Student: How does a small binder grip a helical surface where greasy isoleucines and leucine lie among charged lysines, arginines and carboxylates?

Tutor: That is the problem posed by translation machinery-associated protein 16 homolog, from Endopterygota. Every structure and binding outcome here is computed, not measured.

Student: The target sequence is: MPNLKKNMEKLKHPNSRKTMSLSKKMKRCEKRDQSKIGTHIKQNLIGEKIMWFKERLPEECTVLNKEQTLQLIETYLSRFDEELEQIALKNSVGQRKNRQHASREDIINITKKREHEEFETCGLEMPDLMDQHQMQVLKSWNGELRFLQHFKLKRIARKHLI

The starting design, an 87-residue minibinder, is: GGEEEEINRKIREFFQEVYDIINEGPDGEEEAERYARRMLKEDEDAYDIIFYVYLYVMMKLDEYIDGGDEEAFEELMELMEYFLENN

A model of the two together, with the target as the first chain:
């Protein structure tokens, strides 16, 4: 057991989700969850969203208020806008008839449409940044999908924040 | 229930077609990406889980084709092969 403690201290050095790739995390659970592959894919995507919020929390916050939460969500929803501008610029300079990055552009636009619709209606599924306990869960989360069950995710809509 | 069986059947059919397209020719990855993109656009009312499966495959192929991310492609192939071997 002494080597395990020493290895855990080295893992503390990287304070990021890069401790283990998502592919390796899926392999560790693979035998048990084959009939639920879609659930694992969804959990992977939800995990990336949760990490995005974790990485952008103010350093000394205990909770966010409604205005802070709304601003952070709006930042999240617009996270692809710069990339879309770069894609549009590359296509206009190249004068190409077949658009480059068509797949990436479609991925972004479909994702943005779905997320905006959710935020305006049933709510965006995310951690409750206004709940102290859930914020403590978020701050302590190491990025491993097996611990997603510690979150009590909520559907947070714009109407709940204004 | 019947909903889970339908979801698994659609995932199996989708993965099998993607896998077959990838392995059929020299432009297989690009053809598979076009197939996944078509499914994502045409199956707008798919169950949420199926939508995420379509999106995942499209994203991994795009990362490989446009970005040269061989790890993304390896992850995708391993996941599809594992699912198809056990279902």
């Amino acid at each position: 057991m002494p080597n395990l403690k020493k290895n855990m201290e080295k893992l503390k050095h990287p304070n990021s989700r890069k401790t283990m790739s998502l592919s390796k995390k899926m392999k560790r659970c693979e035998k048990r969850d084959q009939s639920k592959i879609g659930t694992h894919i969804k959990q992977n995507l939800i995990g990336e969203k949760i990490m995005w919020f974790k990485e952008r929390l103010p350093e000394e916050c205990t909770v966010l208020n409604k205005e802070q939460t709304l601003q952070l969500i709006e930042t999240y929803l617009s996270r692809f806008d710069e990339e879309l501008e770069q894609i549009a610029l590359k296509n206009s300079v190249g004068q190409r008839k077949n658009r480059q990055h068509a797949s990436r552009e479609d991925i972004i636009n479909i994702t943005k449409k779905r997320e905006h619709e959710e935020f305006e209606t049933c709510g965006l599924e995310m951690p409750d940044l206004m709940d102290q306990h859930q914020m403590q869960v978020l701050k302590s989360w190491n990025g491993e999908l097996r611990f997603l069950q510690h979150f009590k995710l909520k559907r947070i809509a714009r109407k709940h924040l204004i | 229930g019947g909903e889970e069986e339908e979801i698994n059947r659609k995932i199996r059919e989708f993965f099998q077609e993607v896998y077959d397209i990838i392995n059929e020719g020299p432009d297989g990855e690009e053809e598979a990406e076009r197939y996944a993109r078509r499914m994502l656009k045409e199956d707008e009312d798919a169950y949420d889980i199926i939508f995420y499966v379509y999106l995942y495959v499209m994203m991994k192929l795009d990362e490989y084709i446009d970005g040269g991310d061989e790890e993304a492609f390896e992850e995708l192939m391993e996941l599809m092969e594992y699912f198809l071997e056990n279902n």

The first step is D62→R. The binder's D62, on helix 3, rests against the target's S103, R104 and I107. Is the variant predicted to hold on as well as before?

Tutor: No, far less well. R62 only grazes S103, the binder shifts, and its E33 and D66 lose contacts with target S103 and H101. A long cation probably suits the neighborhood of R104 poorly. The starting design remains the baseline, the best so far, on which each step builds.

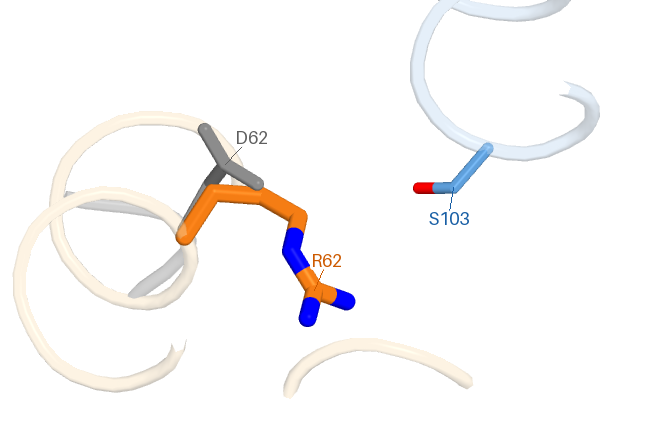
D62→R beside target S103, with the old side chain gray, the new one orange and target residues blue. Here and below, any dashes link polar atoms that lie close in one sampled model; the text counts only contacts that most of the models share.

Student: Next come L40→K and F51→M. Binder L40, on helix 2, touches target I110, and F51, on helix 3, lies against I110 and R114. Which way does predicted affinity move?

Tutor: Sharply downward, with no reliable bound structure. Adding charge and removing a ring may spoil the nonpolar cover over I110, though neither mutation can be blamed individually.

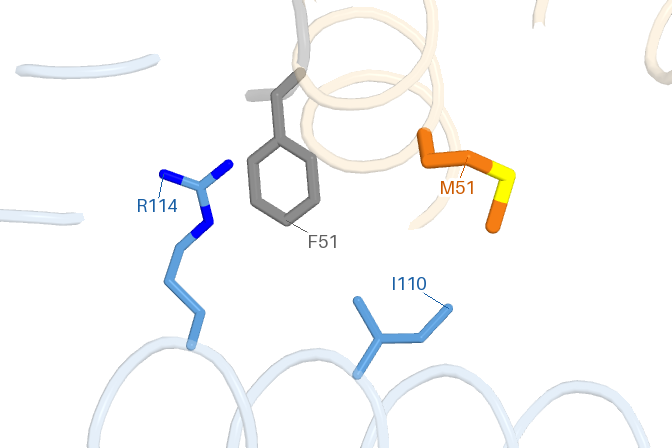
F51→M near target I110 and R114.

Student: Binder M58, on helix 3, contacts target S103 and I107. Does M58→Q leave predicted binding intact?

Tutor: No, it badly impairs it, and no convincing complex emerges. Glutamine is about methionine's size, so its polar amide is the likely trouble beside I107.

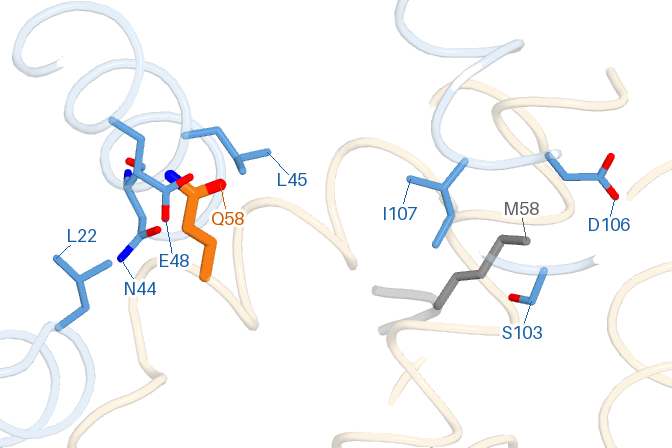
M58→Q amid target residues including S103, D106 and I107.

Student: Would M58→K, at that same contact, strengthen the modelled grip?

Tutor: No, it weakens it. K58 still touches S103 and I107 and hydrogen-bonds to the S103 backbone, but the binder moves and its D62 leaves I107. Lysine's carbon stem may partly imitate methionine, while its charge is costly to bury.

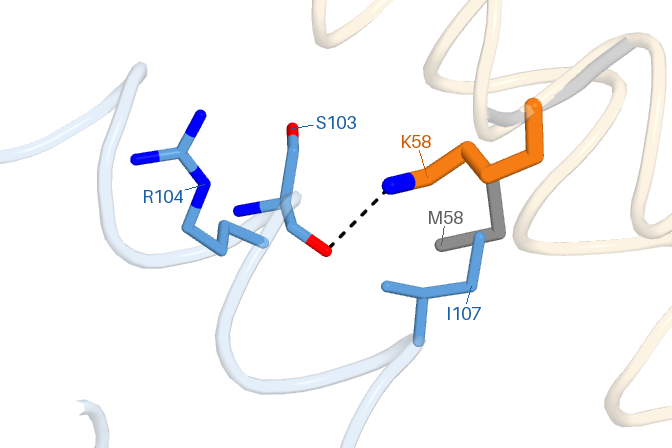
K58, replacing methionine, with target S103, R104 and I107.

Student: Consider L55→M with L79→M. Binder L55 skims target I107 and T111, while L79, on helix 4, sits against I37. Is the hold expected to be as good?

Tutor: No, it is weaker. M55 brushes only T111, and M79 reaches I41 as well as I37, but the binder shifts and loses its D66 hydrogen bond to target H101. Extra reach evidently need not mean a better fit.

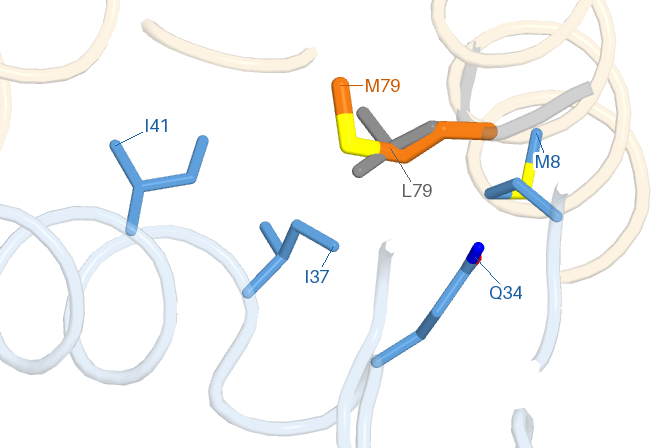
L79→M near target Q34, I37 and I41.

Student: Binder D48, on helix 3, forms a salt bridge with target R114. Where does D48→L send predicted affinity?

Tutor: Steeply down, and the binder finds no dependable placement. Leucine cannot pair with arginine, which suggests that this charge helps anchor the interface.

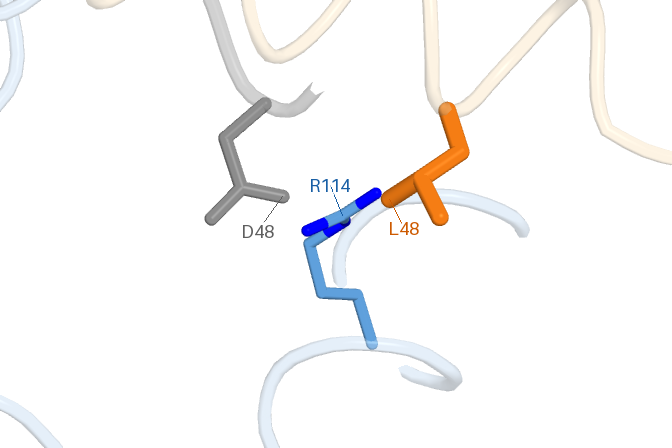
D48→L next to target R114.

Student: Now D62→T with N86→H. Binder D62 meets target S103, R104 and I107, and N86, on helix 4, meets Q34. Does modelled binding stay intact?

Tutor: Yes, essentially untouched, and the baseline stays. T62 lightly brushes S103 and I107, and H86 has no lasting partner. The binder resettles, with Y82 gaining target I37 and D66 losing H101. Position 62 seems to accept a small neutral residue better than arginine, at least in this pairing.

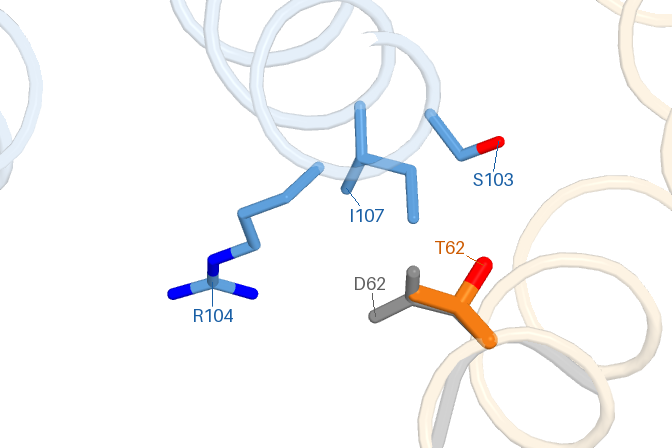
D62→T with target S103, R104 and I107.

Student: Binder Y56 lies on target I41, and D66 hydrogen-bonds to H101, both from helix 3. Would Y56→L with D66→Q strengthen the predicted grip?

Tutor: No, it weakens it greatly, leaving no trustworthy complex. Losing the broad ring over I41 could matter, as could losing the carboxylate, but the pair hides their separate effects.

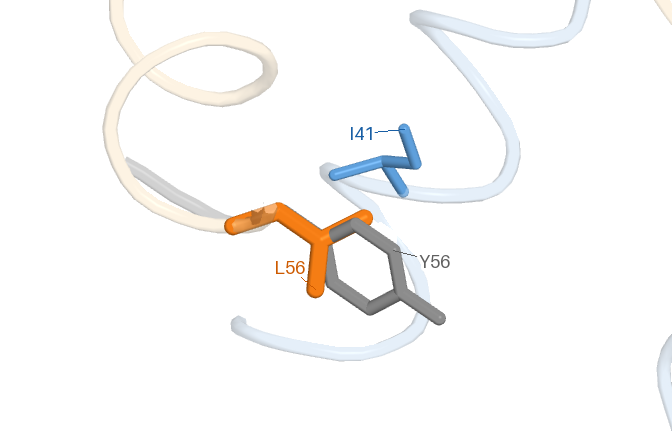
Y56→L beside target I41.

Student: What about M58→W with E75→V? Binder M58 touches target S103 and I107, while E75, on helix 4, has no regular partner. Does the variant hold on as well in the model?

Tutor: No, much less well, with no credible docking. Tryptophan may be too bulky, which would fit a site that prefers a slim, nonpolar chain, but V75 could contribute too.

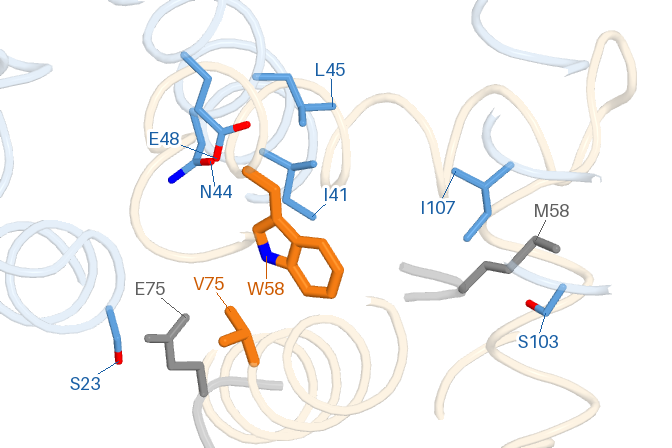
M58→W and E75→V, with target residues including L45, S103 and I107.

Student: Take E75→L with N87→K. Binder E75 makes no steady contact, and the terminal N87 just skims target Q34 and S35. Which direction is expected for affinity?

Tutor: Far downward, again without a reliable complex. Such faint original contacts don't explain that. Both variants with a nonpolar residue at 75 fare badly, but each carries another mutation.

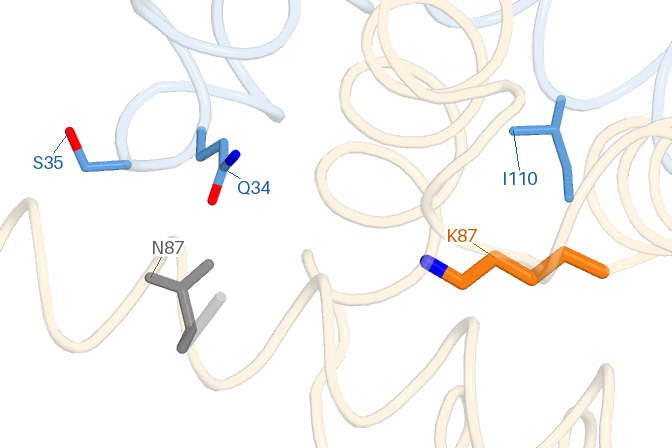
N87→K, shown with target Q34, S35 and I110.

Student: Next are A46→P and F83→Y. Binder A46 sits in a loop with no steady target contact, and F83, on helix 4, rests on target I37. Is predicted binding left intact?

Tutor: Yes, and it improves, so both mutations enter the baseline. P46 has no steady contact either, and Y83 keeps I37. The binder shifts, bringing its E75 against target S21 and its L79 against S23. Proline may stiffen the loop, and tyrosine adds a water-friendly hydroxyl to the ring, but the credit can't be divided.

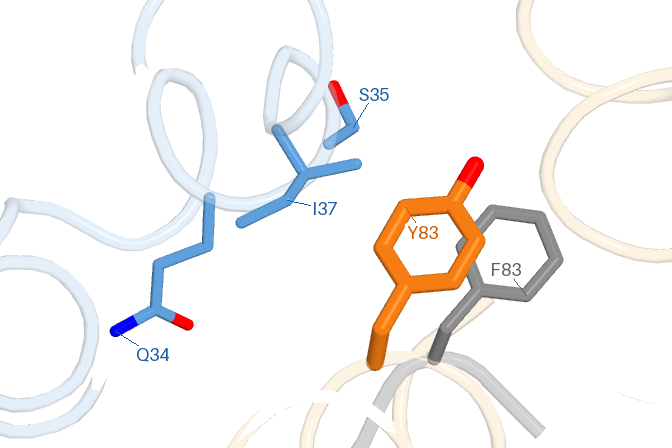
F83→Y near target Q34, S35 and I37.

Student: Binder E33, on helix 2, touches target S103 and hydrogen-bonds to it. Would E33→L strengthen the computed grip?

Tutor: Yes, it strengthens it, and L33 joins the baseline. Leucine still leans on S103 without the hydrogen bond, while the binder adjusts and its L79 leaves target S23. Perhaps that bond never repaid the cost of stripping water from a carboxylate.

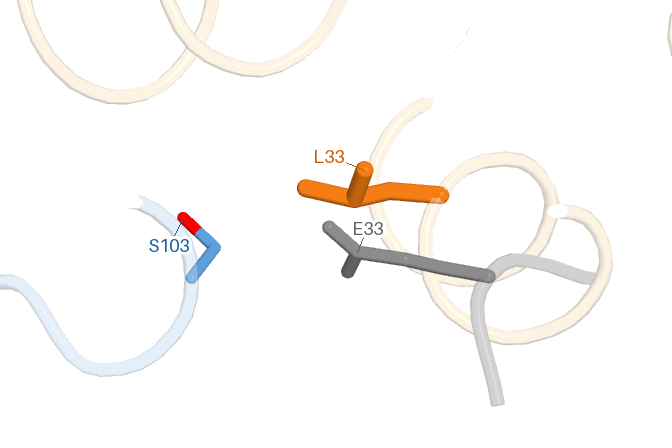
E33→L beside target S103.

Student: In this baseline, binder D48 forms salt bridges with target K42, R114 and R155, close to the like charges of E118 and E125. Is D48→E predicted to hold on as well?

Tutor: No, less well. E48 pairs with K42 and R155 but loses R114 and remains near E125. The binder shifts, and its Y82 picks up target M26. The extra methylene probably misplaces the charge, so length appears to matter too.

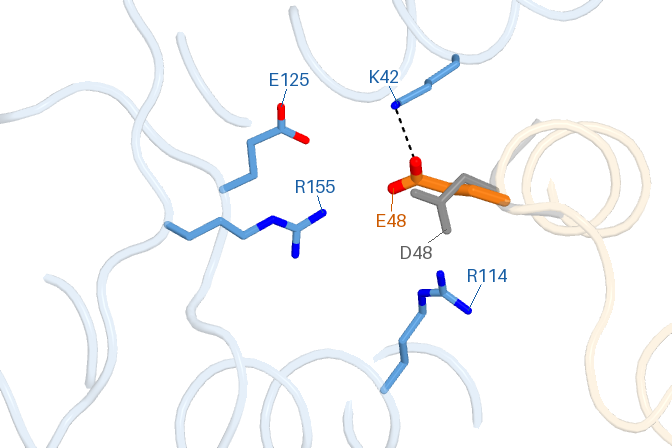
D48→E among target K42, R114, E125 and R155.

Student: Suppose D48→E, in that same charged cluster, comes with Y82→A. Binder Y82, on helix 4, currently lies against target I37. Which way does modelled affinity go?

Tutor: Down, by a lot. E48 again misses R114, now sitting near E118, and A82 loses I37. The binder's R37 gains target A102 and its K41 pairs with D106, without rescuing it. Since E48 alone costs less, removing the ring likely adds to the damage.

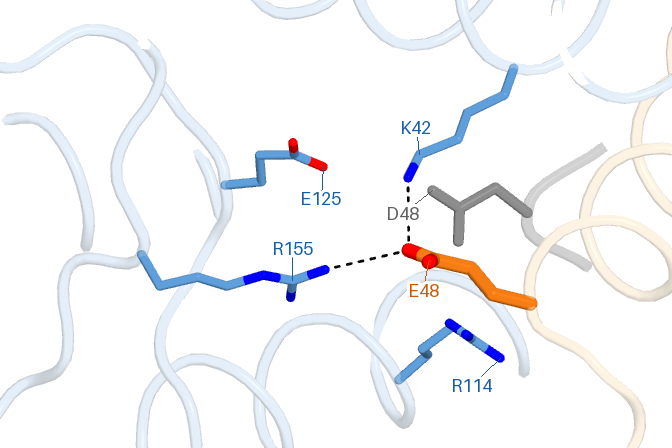
D48→E in the variant that also carries Y82→A, with target K42, R114, E125 and R155.

Student: Then E42→A with F51→H. Binder E42, on helix 2, has no stable target contact, while F51 covers target I110 and R114. Does predicted binding survive intact?

Tutor: No, it is severely impaired. A42 has no partner, and H51 hardly reaches I110 or R114. The binder moves, its K41 pairs with target D106, and D48 loses K42 and R155. Both variants lacking F51 are consistent with a need for a large nonpolar ring, though neither isolates it.

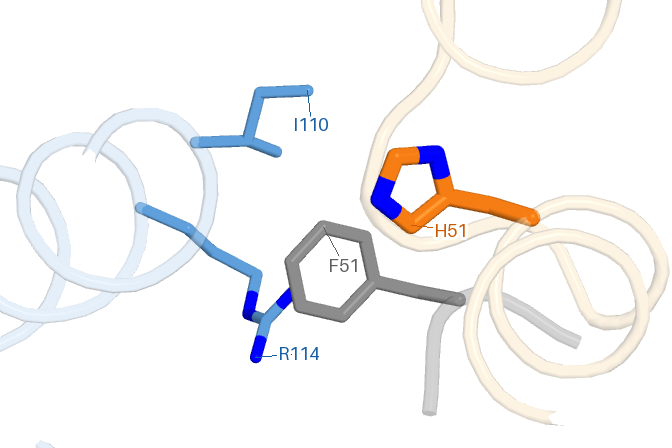
F51→H beside target I110 and R114.

Student: Which design is best overall?

Tutor: The one carrying E33→L, A46→P and F83→Y. It is predicted to bind far better than the start, with a confidently modelled interface.

Its sequence is: GGEEEEINRKIREFFQEVYDIINEGPDGEEEALRYARRMLKEDEDPYDIIFYVYLYVMMKLDEYIDGGDEEAFEELMELMEYYLENN

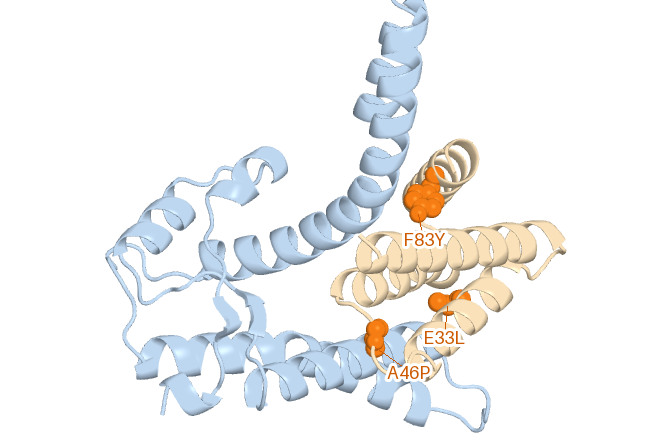
The whole final complex, target pale blue and binder pale orange, with side chains that differ from the start as orange spheres.

Student: So what does this target want from a binder?

Tutor: The predictions favor nonpolar cover for its isoleucines: binder L79, Y82 and Y83 on I37, Y56 on I41, M58 and M59 on I107, and L40 and F51 on I110. Binder Y52 and M59 also cover target L45. Position 58 does best with slim, uncharged methionine, and position 33 prefers leucine to glutamate beside target S103. Proline at 46 and tyrosine at 83 are favored as a pair.

Around that cover, they favor a short carboxylate, D48, among target K42, R114 and R155. The best design also keeps binder R37 paired with target D106, D62 bonded to S103 and D66 bonded to H101. Avoid arginine at 62, glutamine or lysine at 58, and leucine or glutamate at 48. On the less direct evidence of paired mutations, be wary of bulk at 58, nonpolar residues at 75, and giving up the rings at 51, 56 and 82.